An arginine on one strand of the target sat where a glutamate, a serine, an isoleucine and a phenylalanine of the starting binder all met it. The target was a DUF2835 domain-containing protein from Wenzhouxiangella sp. AB-CW3, possibly just one domain of it, and the binder was a 125-residue nanobody. Nothing was tested at the bench: all structures and effects on binding were computed.

Target: MPRYILDLDISAETYLSYYQGRAATVFAVDRQGRRLRFPAMALRNHITHTGIHGTFCLETDDNHRLVGFRRLKSSW

Starting nanobody: QVQLVESGGGVVQTGDSLMLSCTVSGHTSSILFIGWFRQTPRKQREFVAAIEWSTGSPIYGNSVKGRFTVSRDNAKNMVYLRMNSLKPEDTAVYFCAVLPRRGTVVWEPNNYAYWGQGTQVTVSS

Co-folded model of the target and the binder:
Amino acid sequence: MPRYILDLDISAETYLSYYQGRAATVFAVDRQGRRLRFPAMALRNHITHTGIHGTFCLETDDNHRLVGFRRLKSSW
Amino acid sequence: QVQLVESGGGVVQTGDSLMLSCTVSGHTSSILFIGWFRQTPRKQREFVAAIEWSTGSPIYGNSVKGRFTVSRDNAKNMVYLRMNSLKPEDTAVYFCAVLPRRGTVVWEPNNYAYWGQGTQVTVSS
């Protein structure tokens, strides 16, 4: 399965402006420069009072559907 | 450093078309995307569209998909936002900016740099 690494630094203010009350698609570029898109719903379980911060691994199936979205333990 | 200047704003009627330009100068090697954002006085900057600098490949925000087209002039270091079927809710100051880093989301304005000064678009009923 393809894996994509994202270093997210999204303010709570921006997340609420984009996500609130609509089905939104997040467009990203991973550490390798690969373009990807995923549903904004995937971010909701990682939101804090300061927003969404940290390094995440996104996994997709062969049809580019999200099958995993998890925070990586920072060892860097 | 990169400098961006927007132009082409103005006052138009509902249903009209308008084309904005973003003139790009300076050290373009750091550009991953050029993004278009818009802002009204009481709201946050909203992602409109972006174009990948190296490929010309576009990304659109949901509110403008099917109505707006972003493109790049390969010869002139210019990016265009063609806005069709304009509505009063498209009224805003439009900005272009550079996304210089990988590993992030395209719609997050805090990841963008070298913001232009903005150009006003006003759509009358």

With both chains numbered sequentially, not by an antibody scheme, that arginine was the target's R35. Nearby, the binder's CDR3 loop ran along the target strand carrying F27 and V29, backbone to backbone. At each step, a script made replacements in the parent sequence, the best design so far.

The first step combined I59Y and R102I. The binder's I59, in CDR2, had rested against target F27 and R35, while its R102, in CDR3, lay along target R31, Q32 and G33 and hydrogen-bonded to the Q32 backbone. Carrying both, the binder was predicted to interact far more weakly than the parent sequence. No reliable complex emerged. Isoleucine cannot make a side-chain hydrogen bond and tyrosine adds bulk, so either could have been responsible.

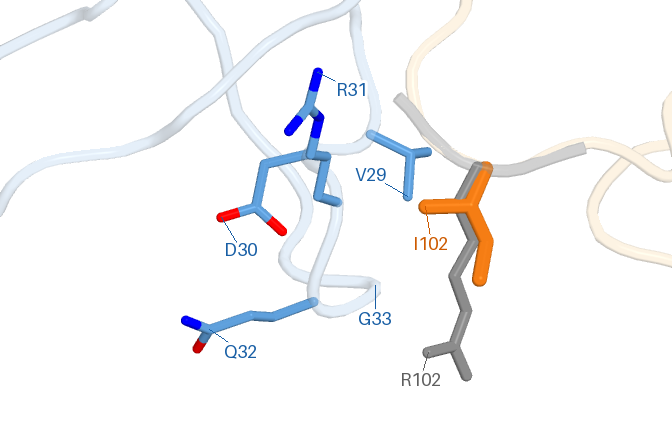
R102I beside target residues V29 to G33, with the old side chain gray, the new one orange and the target blue. The close-ups each come from a single predicted structure, whose polar contacts are dashed; the description keeps to bonds found in a majority of the models.

G103D replaced a CDR3 glycine whose backbone hydrogen-bonded with those of target D7, V29 and D30. Predicted affinity fell sharply, and the binder could not be placed with confidence. A carboxylate so near the target's aspartates may have been repelled.

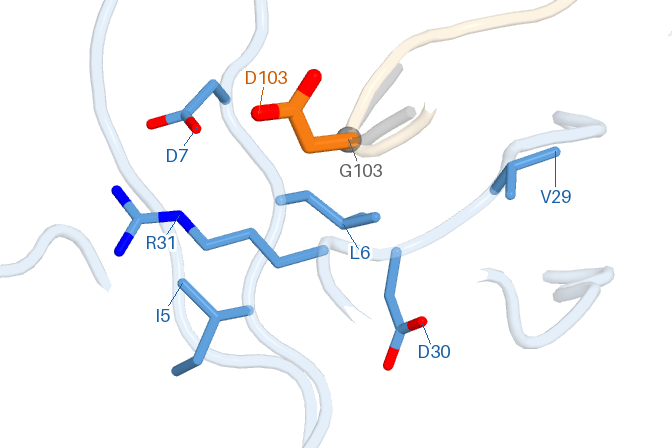
G103D among target D7, V29, D30 and R31.

Next came R102L alone, changing the arginine that lay along the target's R31–G33 loop. The computed outcome was a decline in binding, with no trustworthy pose. Arginine's reach and hydrogen-bonding tip probably suited this polar loop better than a short hydrocarbon did.

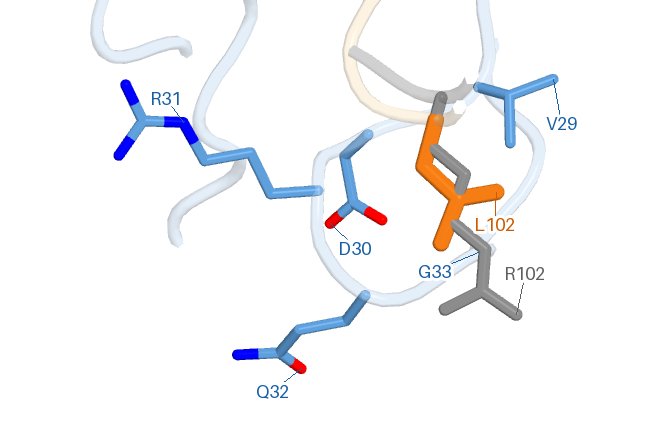
R102L next to target R31, Q32 and G33.

G103R returned to the glycine that paired with the target's backbone. The binder was predicted to hold on about as tightly as the parent sequence, which was kept. The arginine formed a salt bridge with target D9, and binder T104 gained a hydrogen bond to the D7 backbone, but the glycine's backbone bonds vanished, as did the bond from binder F47 to target Y18. Gains and losses apparently cancelled.

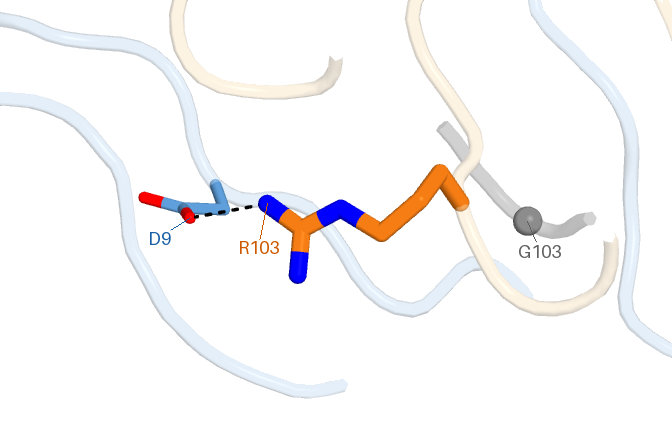
G103R and target D9, with the old binder laid onto the new pose.

S57G and G103I removed a CDR2 hydroxyl that bonded to target R35 and changed the same backbone-pairing glycine. Modelled binding was greatly diminished, and no dependable pose was found. The missing hydrogen bond, a branched side chain in a close backbone contact, or both could explain it.

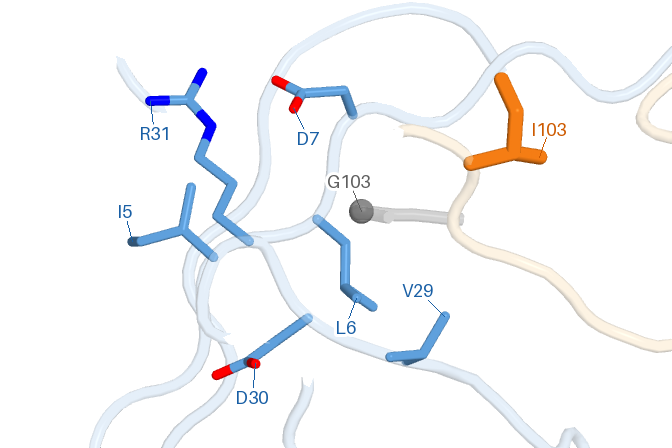
G103I near target D7, V29 and D30, with the variant laid onto the earlier design's pose.

R102I and G103S together altered the CDR3 residues facing target D7 and the V29–G33 stretch. With this pair, the predicted interaction was weaker than that of the parent sequence. The serine kept the backbone bonds to target V29 and D30 and hydrogen-bonded to D7. The isoleucine touched V29, R31 and G33 but made no bond to Q32, a plausible cost given the earlier R102L result.

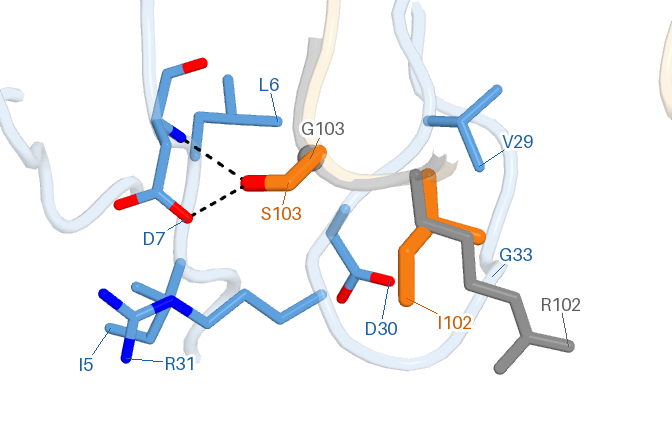
G103S and R102I with target D7, V29, D30, R31 and G33.

V106L lengthened a CDR3 residue that paired its backbone with target F27 and leaned on F27 and A28. Predicted affinity improved greatly, and this became the parent sequence. Leucine kept the same partners. Binder W107 shifted from target I10, T14 and V26 toward F27, and binder E108 gained a hydrogen bond to the backbone of target S11. The longer side chain may have filled this hydrophobic patch better and reseated the loop.

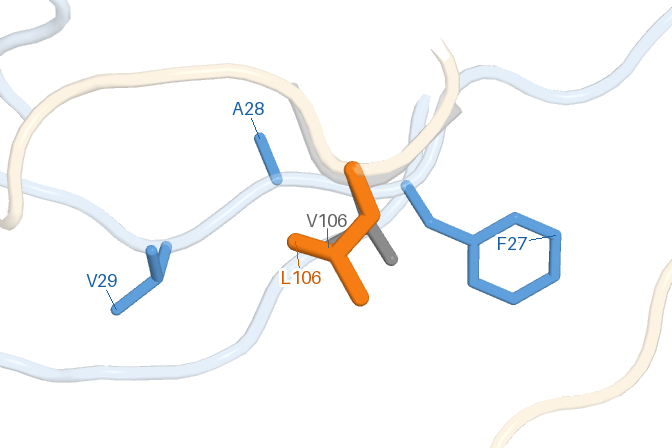
V106L against target F27, A28 and V29.

The following step made L106I, at that same contact with target F27 and A28, and P109T, at a CDR3 proline that only grazed target T14. The result was a decline in predicted binding. Isoleucine retained leucine's partners, threonine made no lasting contact, and binder E108 lost hydrogen bonds to target S11 and T14. Branching close to the backbone, as in valine, may have fitted position 106 less well, or the loop may have missed proline's rigidity.

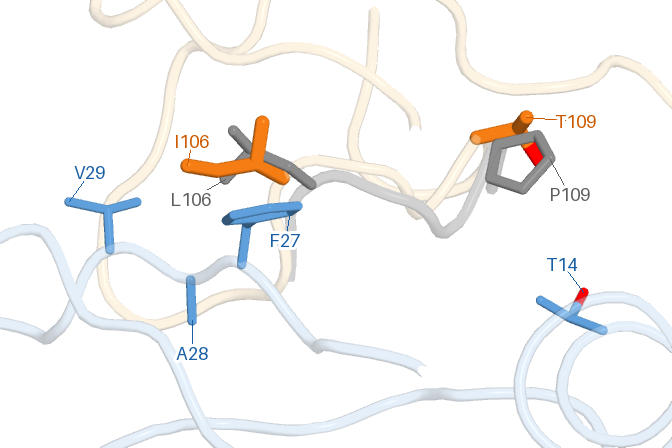
L106I and P109T with target T14, F27, A28 and V29.

R102G and T104N changed the arginine on the target's R31–G33 loop and a CDR3 threonine that paired with the backbone of target V29. The binder was then expected to hold on far more loosely than the parent sequence. Asparagine preserved its backbone bond, but the new glycine made no persistent contact, and binder G103 lost its bond to V29. Losing the arginine probably loosened this end of CDR3, although the asparagine may have contributed.

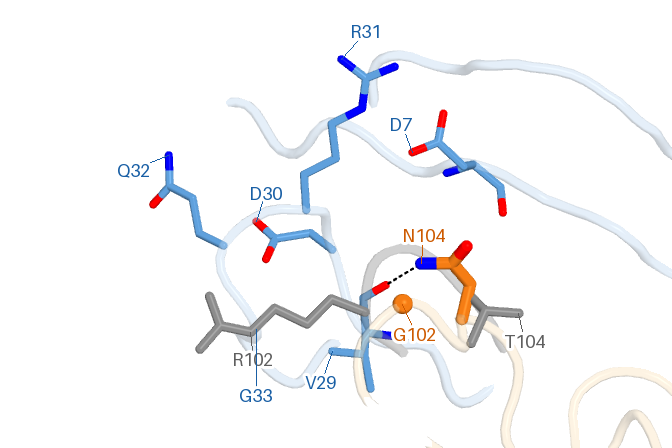
T104N and R102G with target D7 and V29 to G33.

L99A trimmed a CDR3 leucine that just brushed target V29, while R102I again replaced the arginine bonded to target Q32. Computed binding was severely diminished, without a credible complex. This fitted the other losses of R102, though the leucine might also have supported the loop's shape.

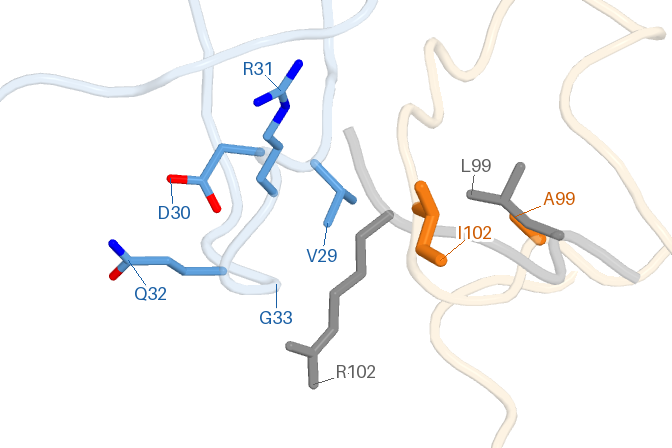
R102I and L99A with target V29 to G33.

E52N, at the CDR2 glutamate that formed a salt bridge with target R35, was paired with G103R, at the glycine facing target D7, V29 and D30. This variant's predicted interaction was much weaker than that of the parent sequence, and its pose was uncertain. Since G103R alone had been tolerated in an earlier background, suspicion fell on the lost negative charge, but E52N was never tried alone.

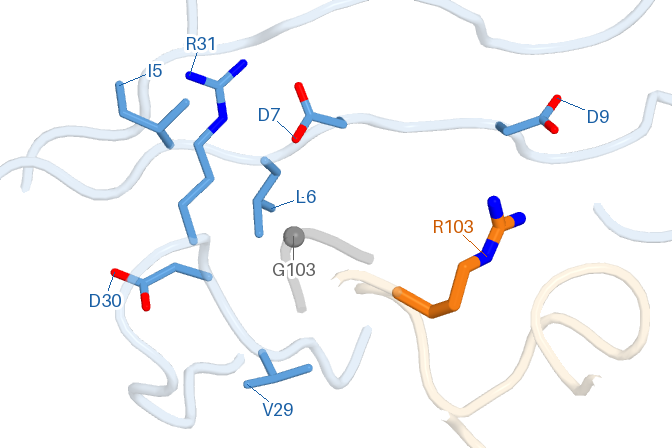
G103R near target D7, D9, V29 and D30, with the variant laid onto the earlier design's pose.

T104S took a methyl group from the residue paired with target V29. Predicted affinity was reduced. The backbone bond survived, while binder W107 moved from target F27 to I10, T14 and Y15. These contacts offered no clear reason for the loss.

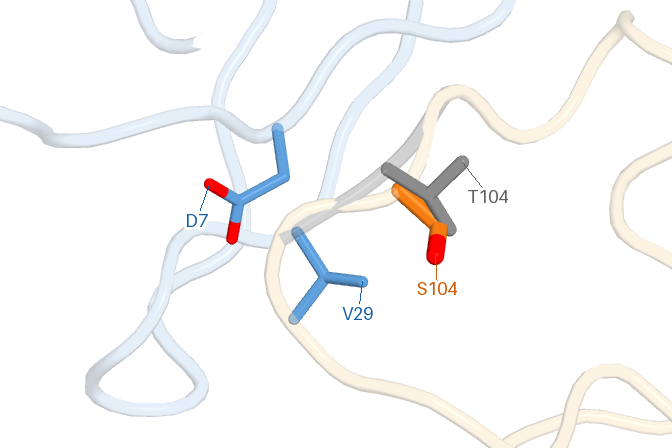
T104S beside target D7 and V29.

E108N changed a CDR3 glutamate that touched target I10 and T14 and hydrogen-bonded to S11 and T14. The modelled outcome was essentially no change, so the parent sequence stayed. Asparagine bonded to the backbone of target D9 instead, and binder W107 traded target F27 for I10. One polar attachment seemed to substitute for another.

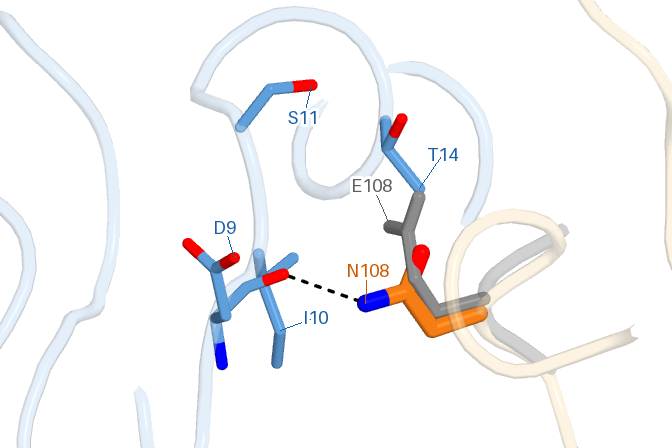
E108N with target D9, I10, S11 and T14.

R101N and P109T replaced CDR3 residues that only skimmed target V29 and T14, respectively. Afterward, the binder was predicted to grip more loosely than the parent sequence. Asparagine remained marginal, threonine found no stable partner, and binder E108 again lost hydrogen bonds to target S11 and T14. That loss accompanied both P109T variants, hinting that the proline positioned its neighbor.

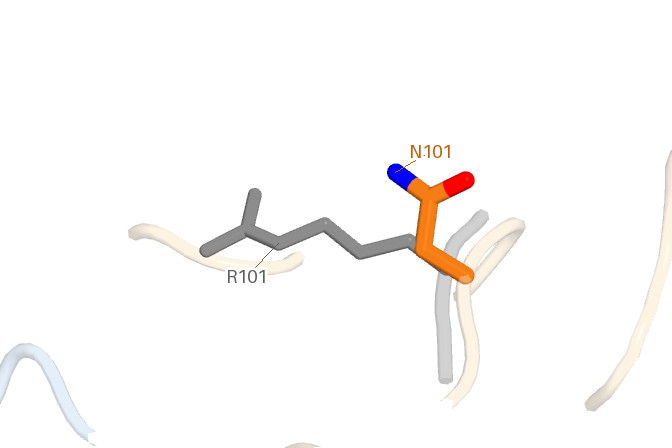
R101N, with no target residue close enough to be drawn.

T104S and E108N were then combined, altering the threonine paired with target V29 and the glutamate bonded to target S11 and T14. Predicted binding was enhanced, and the double variant became the parent sequence. Serine kept the V29 bond, asparagine reached the D9 backbone, and binder W107 left target F27 for I10, T14 and V26. Neither replacement had helped alone. Perhaps together they let the loop settle differently, though the contacts did not show why that was better.

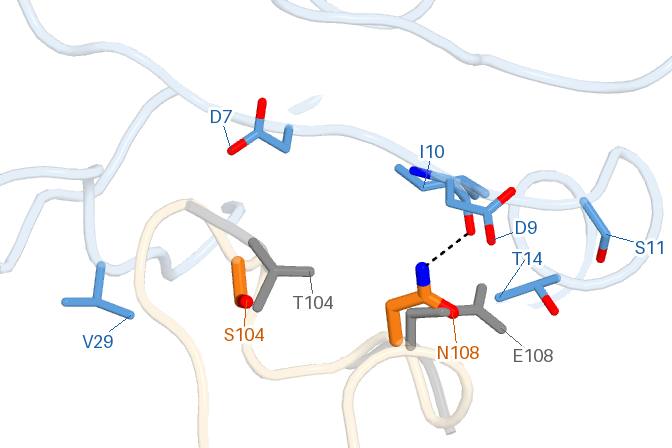
E108N and T104S with target D7, D9, I10, S11, T14 and V29.

V105A shortened a CDR3 valine resting on target V26, and L106Y enlarged the leucine covering target F27, A28 and V29. Carrying these, the binder formed a far weaker computed interaction than the parent sequence and had no convincing pose. Alanine may have left a gap, or tyrosine may have crowded the paired strands.

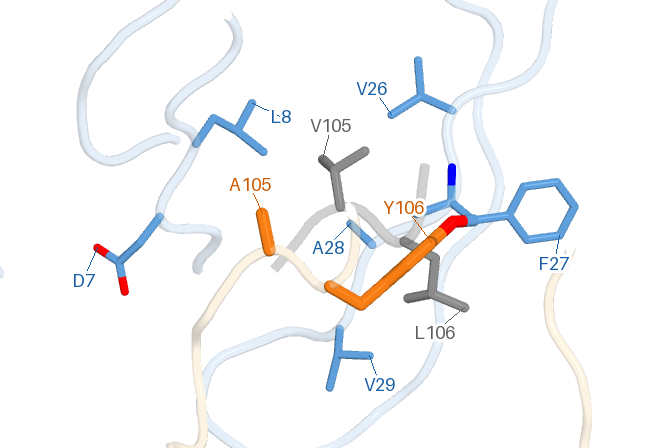
L106Y and V105A with target V26 to V29.

S57R and L99E changed the serine bonded to target R35 and the leucine at the fringe of target V29. Predicted affinity dropped steeply. The new arginine put a positive charge close to R35, and the glutamate made no sustained contact with the target. Repulsion was a likely cause, although a charge at position 99 could also have disturbed CDR3.

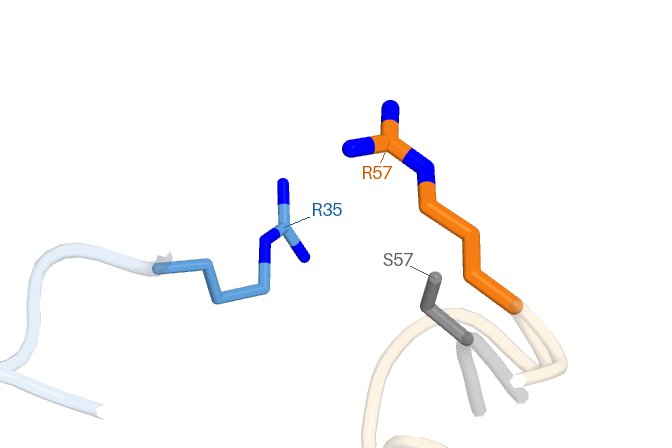
S57R beside target R35.

R101Q replaced the arginine that brushed target V29, and W107G removed a CDR3 tryptophan lying against target I10, T14, Y18 and V26. The predicted outcome was an improvement, and both were carried into the parent sequence. Glutamine stayed peripheral and glycine only grazed target Y19 and F27, but the binder's framework residues Q44 and E46 gained contacts with target Y18. Removing the bulky ring may have let the framework approach, though neither replacement was isolated.

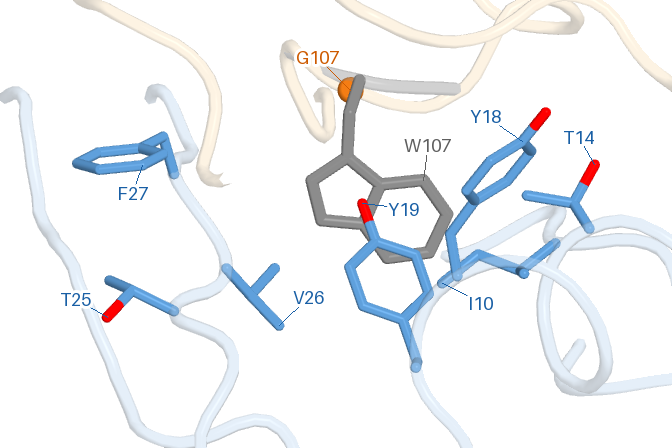
W107G with target I10, T14, Y18, Y19, V26 and F27.

R102G and S104T removed the side chain lying along the target's R31–G33 loop and restored threonine opposite target V29. The binder was predicted to hold on much more loosely than the parent sequence, and no reliable pose was obtained. The missing arginine was again a likely cause, but the reversion also undid half of a favorable pair.

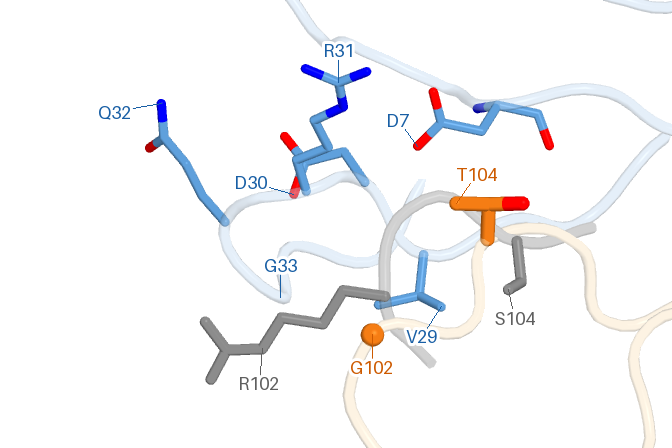
R102G and S104T near target D7 and V29 to G33, with the variant laid onto the earlier design's pose.

The best design overall therefore carried R101Q, T104S, V106L, W107G and E108N. Its predicted binding was far better than that of the starting nanobody, and its interface was modelled with confidence.

Final nanobody: QVQLVESGGGVVQTGDSLMLSCTVSGHTSSILFIGWFRQTPRKQREFVAAIEWSTGSPIYGNSVKGRFTVSRDNAKNMVYLRMNSLKPEDTAVYFCAVLPQRGSVLGNPNNYAYWGQGTQVTVSS

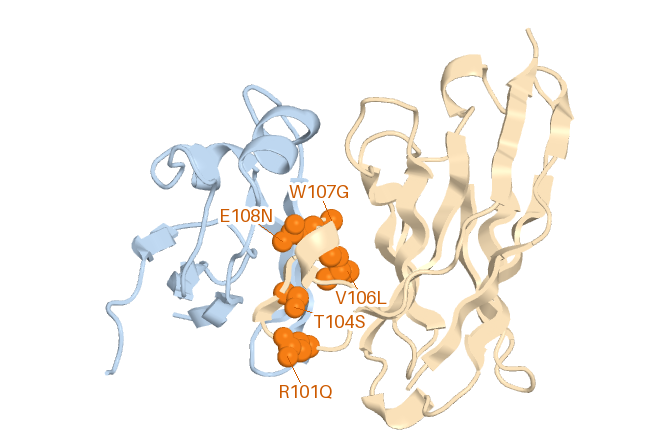
The whole final complex, with the target pale blue, the binder pale orange and side chains that differ from the start as orange spheres.

For this target, the predictions favored a CDR3 that paired its backbone with target D7, F27, V29 and D30, using binder positions 103, 104 and 106. Leucine was the preferred side chain at 106, over the target's F27–V29 patch, with valine retained at 105 against V26. Nothing tried beat glycine at 103, although arginine was tolerated there on its own. Serine at 104 and asparagine at 108, which reached the target's D9 backbone, were favored only together. Position 107 needed no large side chain, at least alongside Q101, and with glycine there the framework met target Y18.

The predictions also favored arginine at binder position 102, along the target's R31–G33 loop, since every variant lacking it fared worse. Around target R35, the best design kept the binder's negative E52, hydrogen-bonding S57 and hydrophobic F33 and I59, though none was varied alone. The models argued against aspartate at 103 and, less directly, against a positive charge beside target R35 or the loss of the binder's P109.